Side-chain requirements of a minibinder against a DksA/TraR zinc finger protein

The target was a zinc finger DksA/TraR C4-type domain-containing protein from Gammaproteobacteria: MVRSMEKLSTEQLSTLQQKLNQQKKHLTYSLHRLADSCKPVPLDQQAQGRVTRIDAIQQQKMASANQSAQEASLKLTLQALHRLETNDYGYCERCDDLIYFARLEIKPEAKYCIKCQSTLETPQDRH

The starting design was a helical minibinder of 63 residues: DNDEFLFKDEDFLEVLVKIIRAKAGKKDRDKAAKKVVRKFFGDDISSKLFKKGLKKIRKMLAA

This is the structural model for those sequences.
Amino acid sequence: MVRSMEKLSTEQLSTLQQKLNQQKKHLTYSLHRLADSCKPVPLDQQAQGRVTRIDAIQQQKMASANQSAQEASLKLTLQALHRLETNDYGYCERCDDLIYFARLEIKPEAKYCIKCQSTLETPQDRH
Amino acid sequence: DNDEFLFKDEDFLEVLVKIIRAKAGKKDRDKAAKKVVRKFFGDDISSKLFKKGLKKIRKMLAA
């Protein structure tokens, strides 16, 4: 018998579902807080004497970047929870191979196996 | 690739509504709503799904 593809056990799926639900709660809470921090604020009204407009713009830019990263993570988390509901969880969306439990234990929202993820992260045009 | 289920998750929609309200005042909210929906679902979202999702978000923003 060739090495069996390690289908996720019921216990492994339960663990990953719990991780994904906790992750959804944390991201939802964090995004609610970040949304308050990223409100468009008149920079003139927020100036503190010596605070420059550039410093205020830079702080707003950093908050917006963090918000965007957490928004992307939330989408991936919800997609993974949906795959659990439809019994499609644990398969690479590019090659259809099983994703190792060790990878999902670290990143339960992963869509791709390690190999396919590496391929997607390699830029084609870096001239 | 069918992300329609995202528009059925009320907790997710509340997050989107809060993000939209934080990005824009009442005057610019519809434009911000379109940008947020496209950001989460991609520029290649079907026209039908985009309109359906946007209609739901608009209803929540009006409440």

The site lay on the target's helices, within Lys24 to Asp36 and Gln67 to Glu85. It mixed nonpolar residues (Leu31, Ala35, Leu74, Leu78, Leu81) with charged ones (Lys24, Asp36, Glu71, Lys75, Glu85) and polar groups such as His32, Gln79 and His82. No experimental data were involved; all structures and effects on binding were predicted by computation. Each variant was made from the best design so far and compared with it, and all edits were to the binder.

The first variant carried Leu6→Glu/Lys18→Arg, in helices 1 and 2. The starting design could not be placed reliably on the target, so the contacts of its residues were unknown. Predicted affinity decreased. The variant had no dependable placement either, leaving the loss unexplained.

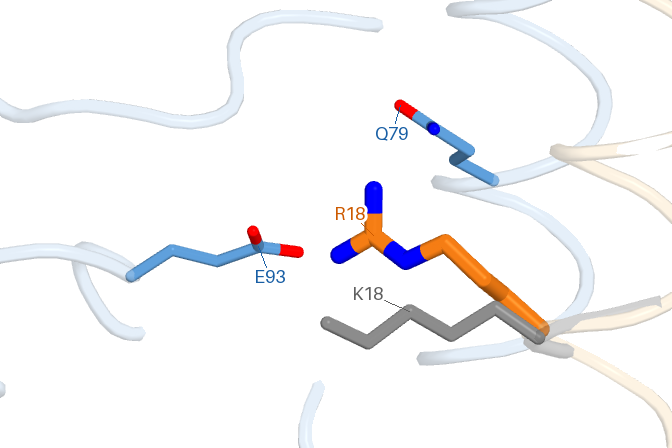
Lys18→Arg near target Gln79 and Glu93, with the old binder laid onto the new pose, the old side chain in gray, the new one in orange and target residues in blue. Throughout, dashed lines are the polar contacts of just the one model drawn; a bond that most other predictions lack is treated as absent in the text.

Phe5→Leu/Asp9→Phe/Phe40→Val removed aromatic rings from helices 1 and 3 and put one in place of a loop carboxylate. The calculation disfavored this combination. Its binding mode was unresolved, and no single edit could be blamed.

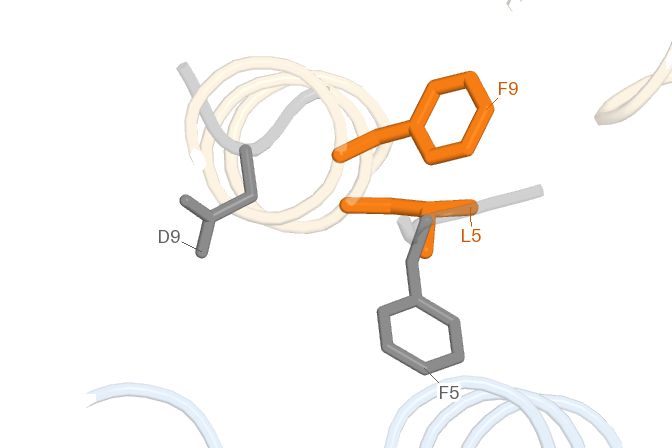
Phe5→Leu and Asp9→Phe, with the old binder laid onto the new pose and no target residue near enough to draw.

In Phe5→His/Val15→Ile/Ala22→Arg, helix 1 received a more polar ring and helix 2 two larger side chains. The variant was predicted to bind worse, again with no reliable contacts to show why.

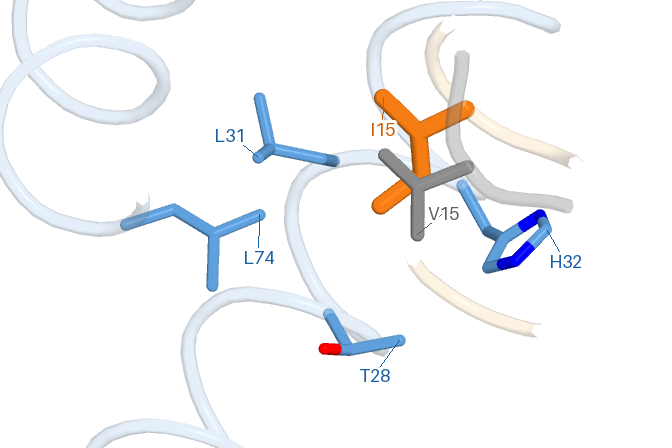
Val15→Ile with target Thr28, Leu31, His32 and Leu74.

Leu6→Gly/Glu14→Asp/Lys39→Gln deleted a side chain from helix 1, shortened an acid in helix 2 and removed a charge from helix 3. The modelled interaction got weaker. Glycine tends to destabilize helices and may have contributed, though the complex was too uncertain to support a structural explanation.

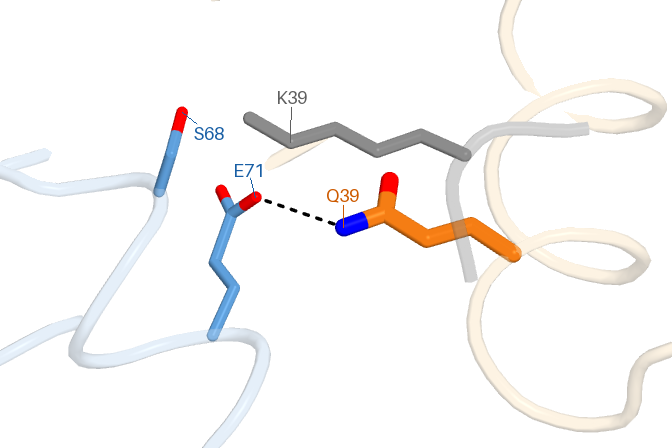
Lys39→Gln with target Ser68 and Glu71.

Lys39→Arg/Lys55→Arg exchanged amines for guanidinium groups in helices 3 and 4. Predicted affinity stayed about the same, perhaps because both charges were preserved. The placement remained uncertain, and the starting design was retained.

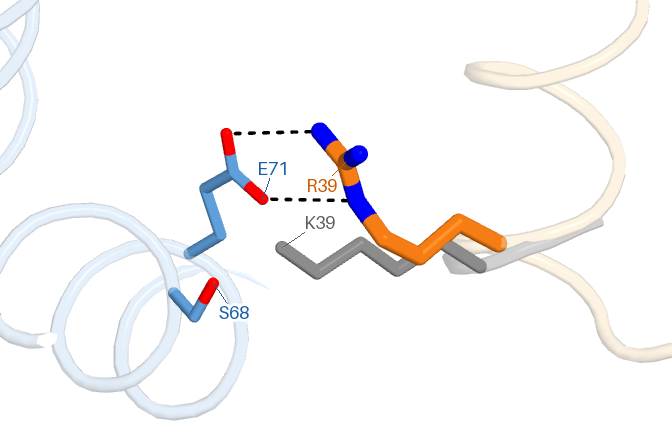
Lys39→Arg with target Ser68 and Glu71.

Asp1→Ser/Glu14→Arg removed the acid at the amino terminus and reversed a charge in helix 2, at positions with no known contacts. Predicted affinity increased, and this variant became the best design so far. The binder now had a well-defined position on the target, yet Ser1 made no persistent contact and Arg14 only grazed target His32. Direct contacts thus explained little; the more positive net charge may have helped.

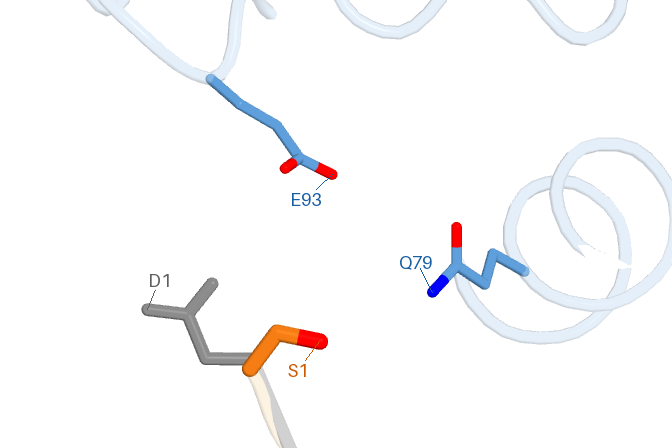
Asp1→Ser with target Gln79 and Glu93.

Asp3→Thr/Leu6→Glu altered helix 1, where Asp3 formed a salt bridge with target Lys75 and a hydrogen bond to Gln79, and Leu6 rested against target Lys75 and Leu78. Predicted affinity was far lower, and the binder lost its defined placement. A carboxylate probably suited the surface of Leu78 poorly, although the loss of the Asp3 charge could also have mattered.

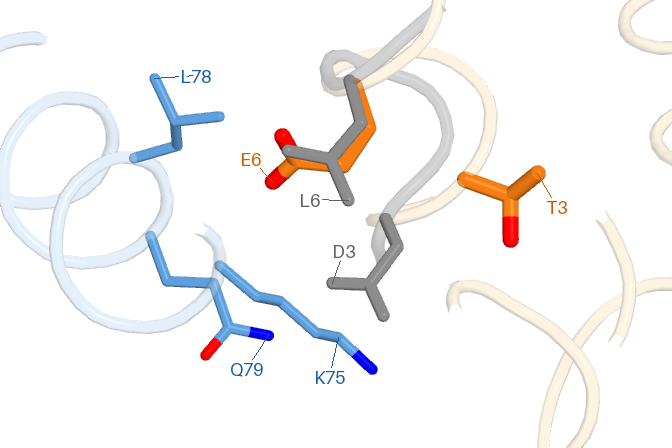
Leu6→Glu and Asp3→Thr with target Lys75, Leu78 and Gln79, the variant laid onto the earlier design's pose.

Ala22→Met/Lys23→Ala changed neighbors in helix 2. Ala22 sat against target Ala35, whereas Lys23 had no lasting partner on the target. This pair was disfavored by the calculation and gave no trustworthy complex. Methionine may have been too large for a spot where two alanines met.

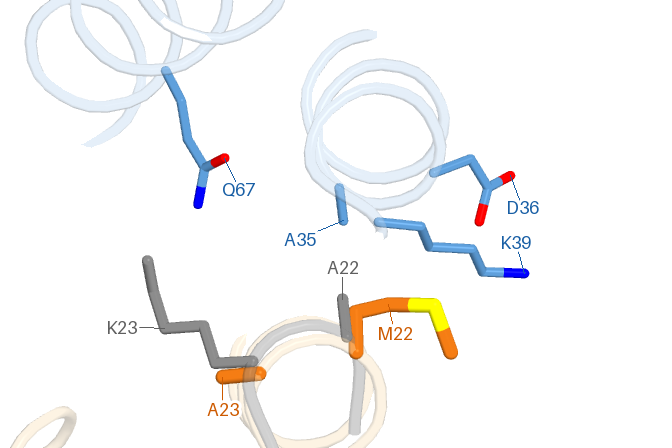
Ala22→Met and Lys23→Ala with the target's Ala35, Asp36, Lys39 and Gln67.

Leu6→Asn/Phe40→Asn replaced the leucine lying on target Lys75 and Leu78, along with a phenylalanine that leaned on target Glu71 and made a backbone hydrogen bond to Lys75. The modelled interaction became much weaker, and no new contacts could be assigned. Small polar amides presumably could not supply the packing surface of the two hydrophobic residues.

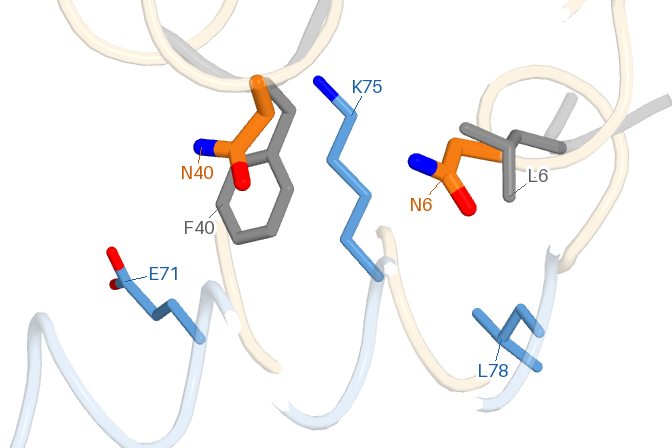
Phe40→Asn and Leu6→Asn with target Glu71, Lys75 and Leu78.

Asp3→Ala/Asp9→Gly/Lys39→Arg involved three charged residues. Asp3 engaged target Lys75 and Gln79, Asp9 paired with target Lys24, and Lys39 made a hydrogen bond to target Ser68 and a salt bridge with Glu71. Predicted affinity decreased sharply, and the binding mode became uncertain. Removal of the carboxylates facing target lysines seemed the likeliest cause, since arginine kept the charge at position 39.

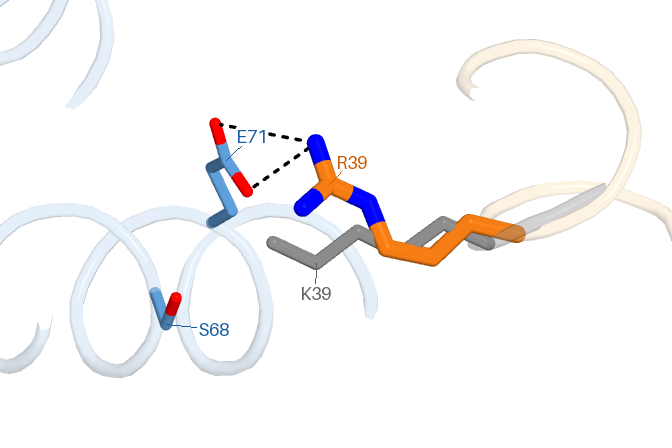
Lys39→Arg beside target Ser68 and Glu71.

Asp3→Gln/Lys39→Arg again changed the partners of target Lys75 and Gln79 and of Ser68 and Glu71, this time leaving Asp9 in place. The variant was predicted to bind worse and could not be positioned with confidence. The milder loss was consistent with a role for Asp9, but the different replacement at position 3 confounded the comparison. Nor could Arg39 be cleared, as its earlier neutral result came from a binder without a defined placement.

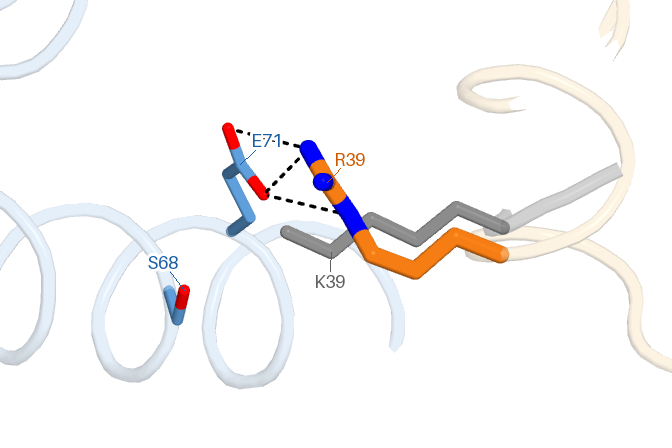
Target Ser68 and Glu71 alongside the binder's Lys39→Arg edit.

Asp11→Arg/Lys18→Ile/Ile19→Asn ran along helix 2. Asp11 lay against target Lys24 in a salt bridge, Lys18 contacted target His32 and paired with Asp36, and Ile19 touched target Glu71. The calculation strongly disfavored the variant, leaving its contacts unresolved. Each edit had a plausible cost: repulsion from Lys24, a lost partner for Asp36, and less nonpolar surface at position 19.

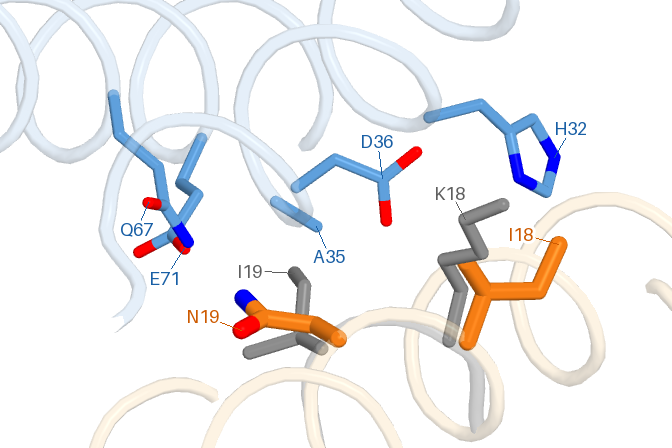
Ile19→Asn and Lys18→Ile with target His32, Ala35, Asp36, Gln67 and Glu71, the variant laid onto the earlier design's pose.

Phe5→Ala/Arg14→Val/Phe40→His spanned three helices. Phe5 covered target Leu78, Gln79 and His82, Arg14 brushed target His32, and Phe40 engaged target Glu71 and Lys75. A large decrease in predicted affinity followed, with no dependable complex. Truncating one phenyl ring and making another more polar probably mattered more than losing the marginal Arg14 contact.

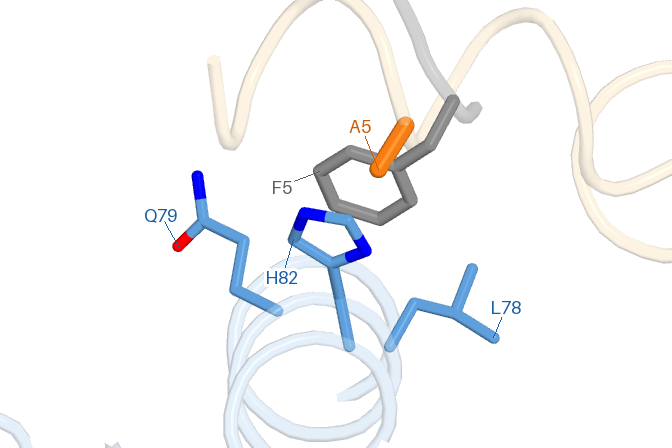
Phe5→Ala with target Leu78, Gln79 and His82.

Phe12→Leu/Ile19→Leu/Leu49→Ile exchanged hydrophobic residues for others of different shape. Phe12 lay on target Leu74 and Leu78 and Ile19 on target Glu71, while Leu49 in helix 4 had no regular target contact. The variant was predicted to bind far better and became the best design so far. Leu12 touched only Leu78, Leu19 reached target Gln67 as well as Glu71, and Ile49 stayed out of the interface. Elsewhere, binder Phe41 gained a backbone hydrogen bond to target Lys75. The reshaped side chains may have let the helices seat more comfortably, though their separate contributions were unknown.

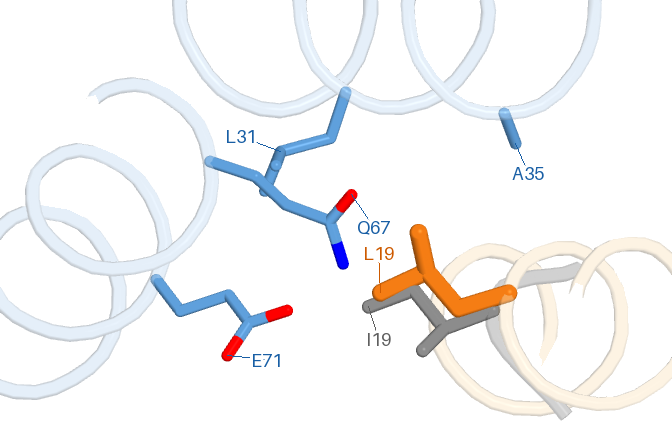
Ile19→Leu with target Leu31, Ala35, Gln67 and Glu71.

Asn2→Val/Lys23→Glu/Lys35→Arg fell in helices 1, 2 and 3. Asn2 and Lys35 had no consistent target contacts, and Lys23 now just reached target Pro40. The modelled interaction got stronger, and all three edits were carried forward. Val2 settled against target Gln79 and His82, whereas Glu23 and Arg35 made no lasting contact. Binder Phe5 gained target Leu81 and binder Phe40 gained target Leu74, while Phe5 and Asp3 both lost their contacts with Gln79. Added nonpolar packing at the start of helix 1 was a reasonable explanation, but indirect effects of the other edits could not be excluded.

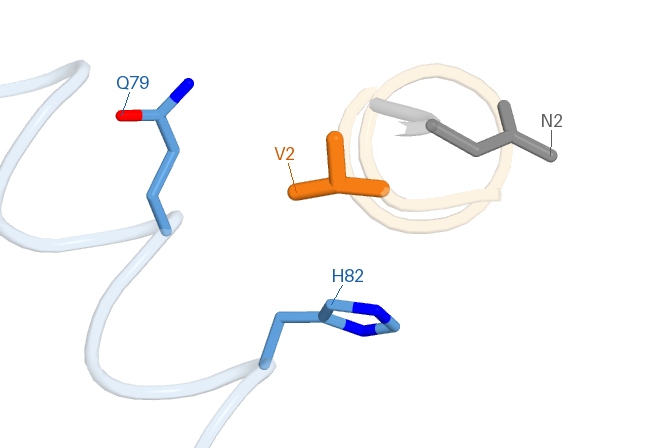
Asn2→Val with target Gln79 and His82, the old binder laid onto the new pose.

Leu12→Arg/Lys18→Leu/Leu19→Asp rearranged the charged and nonpolar positions of helix 2. Leu12 rested on target Leu78 and Leu19 on target Glu71, while Lys18 lay across target His32 and Ala35 and paired with Asp36. Predicted affinity was much lower, and the binder's position was no longer defined. The likely costs were a charge beside Leu78, a broken salt bridge and an acid facing Glu71.

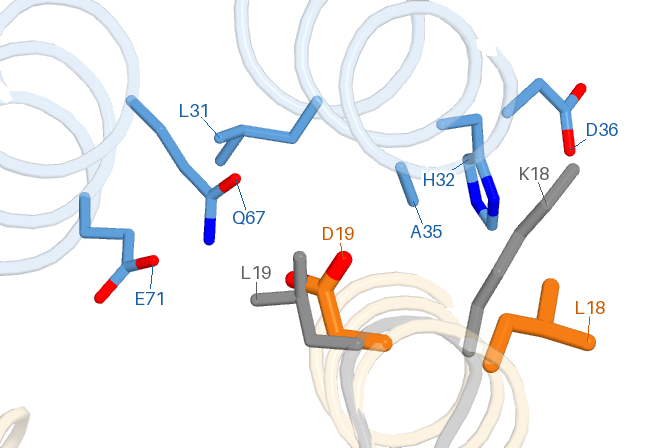
Lys18→Leu and Leu19→Asp with target Leu31, His32, Ala35, Asp36, Gln67 and Glu71, the variant laid onto the earlier design's pose.

Ser1→Arg/Leu12→Trp/Phe40→Ala enlarged two side chains and shortened a third. Ser1 made glancing contact with target His82, Leu12 met target Leu78, and Phe40 lay against target Glu71, Leu74 and Lys75, with a backbone hydrogen bond to that lysine. This variant was predicted to bind much worse and yielded no reliable contacts. Tryptophan may have crowded a position where the smaller leucine had fitted, and alanine probably left a gap in place of the Phe40 ring.

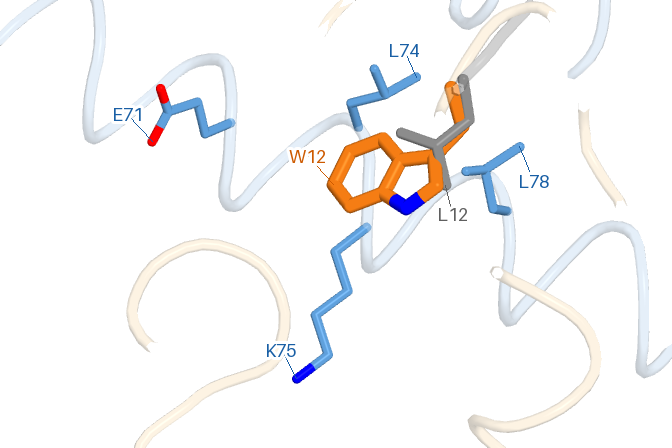
Leu12→Trp with target Glu71, Leu74, Lys75 and Leu78.

The best design overall combined Asp1→Ser/Glu14→Arg, Phe12→Leu/Ile19→Leu/Leu49→Ile and Asn2→Val/Lys23→Glu/Lys35→Arg. Its predicted affinity was far higher than that of the starting design, and its interface was modelled with confidence.

Its sequence was: SVDEFLFKDEDLLRVLVKLIRAEAGKKDRDKAAKRVVRKFFGDDISSKIFKKGLKKIRKMLAA

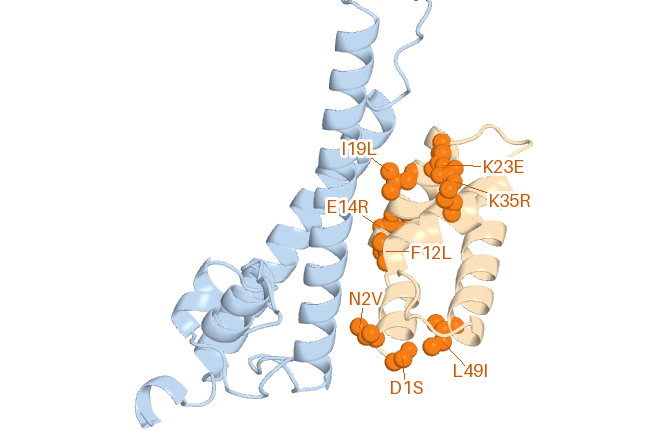
The whole final complex, with the target in pale blue, the binder in pale orange and side chains that differ from the start as orange spheres.

Against this target, the predictions favored a nonpolar face spread over three binder helices. In helix 1, Val2, Phe5 and Leu6 covered the region around target Leu78, Gln79, Leu81 and His82. Helix 2 was best served by medium-sized aliphatic residues, with Leu12 on target Leu78, Val15 on target Thr28, Leu31 and His32, and Leu19 on target Glu71, and by the small Ala22 opposite target Ala35. In helix 3, the aromatic Phe40 lay over target Glu71, Leu74 and Lys75, and both it and Phe41 made backbone hydrogen bonds to that lysine.

Around this face, the predictions favored complementary charges: acids at binder positions 9 and 11 for target Lys24, and lysines at 18 and 39 for target Asp36 and Glu71, respectively. The case for Asp3 was less clear, since variants replacing it were disfavored but it was not among the final contacts. Because every variant combined edits, these preferences were inferences rather than isolated effects. The calculations argued against polar or charged residues at binder positions 6, 12 and 19, loss of the phenyl rings at 5 and 40, added bulk at 12 or 22, and removal or reversal of the paired charges.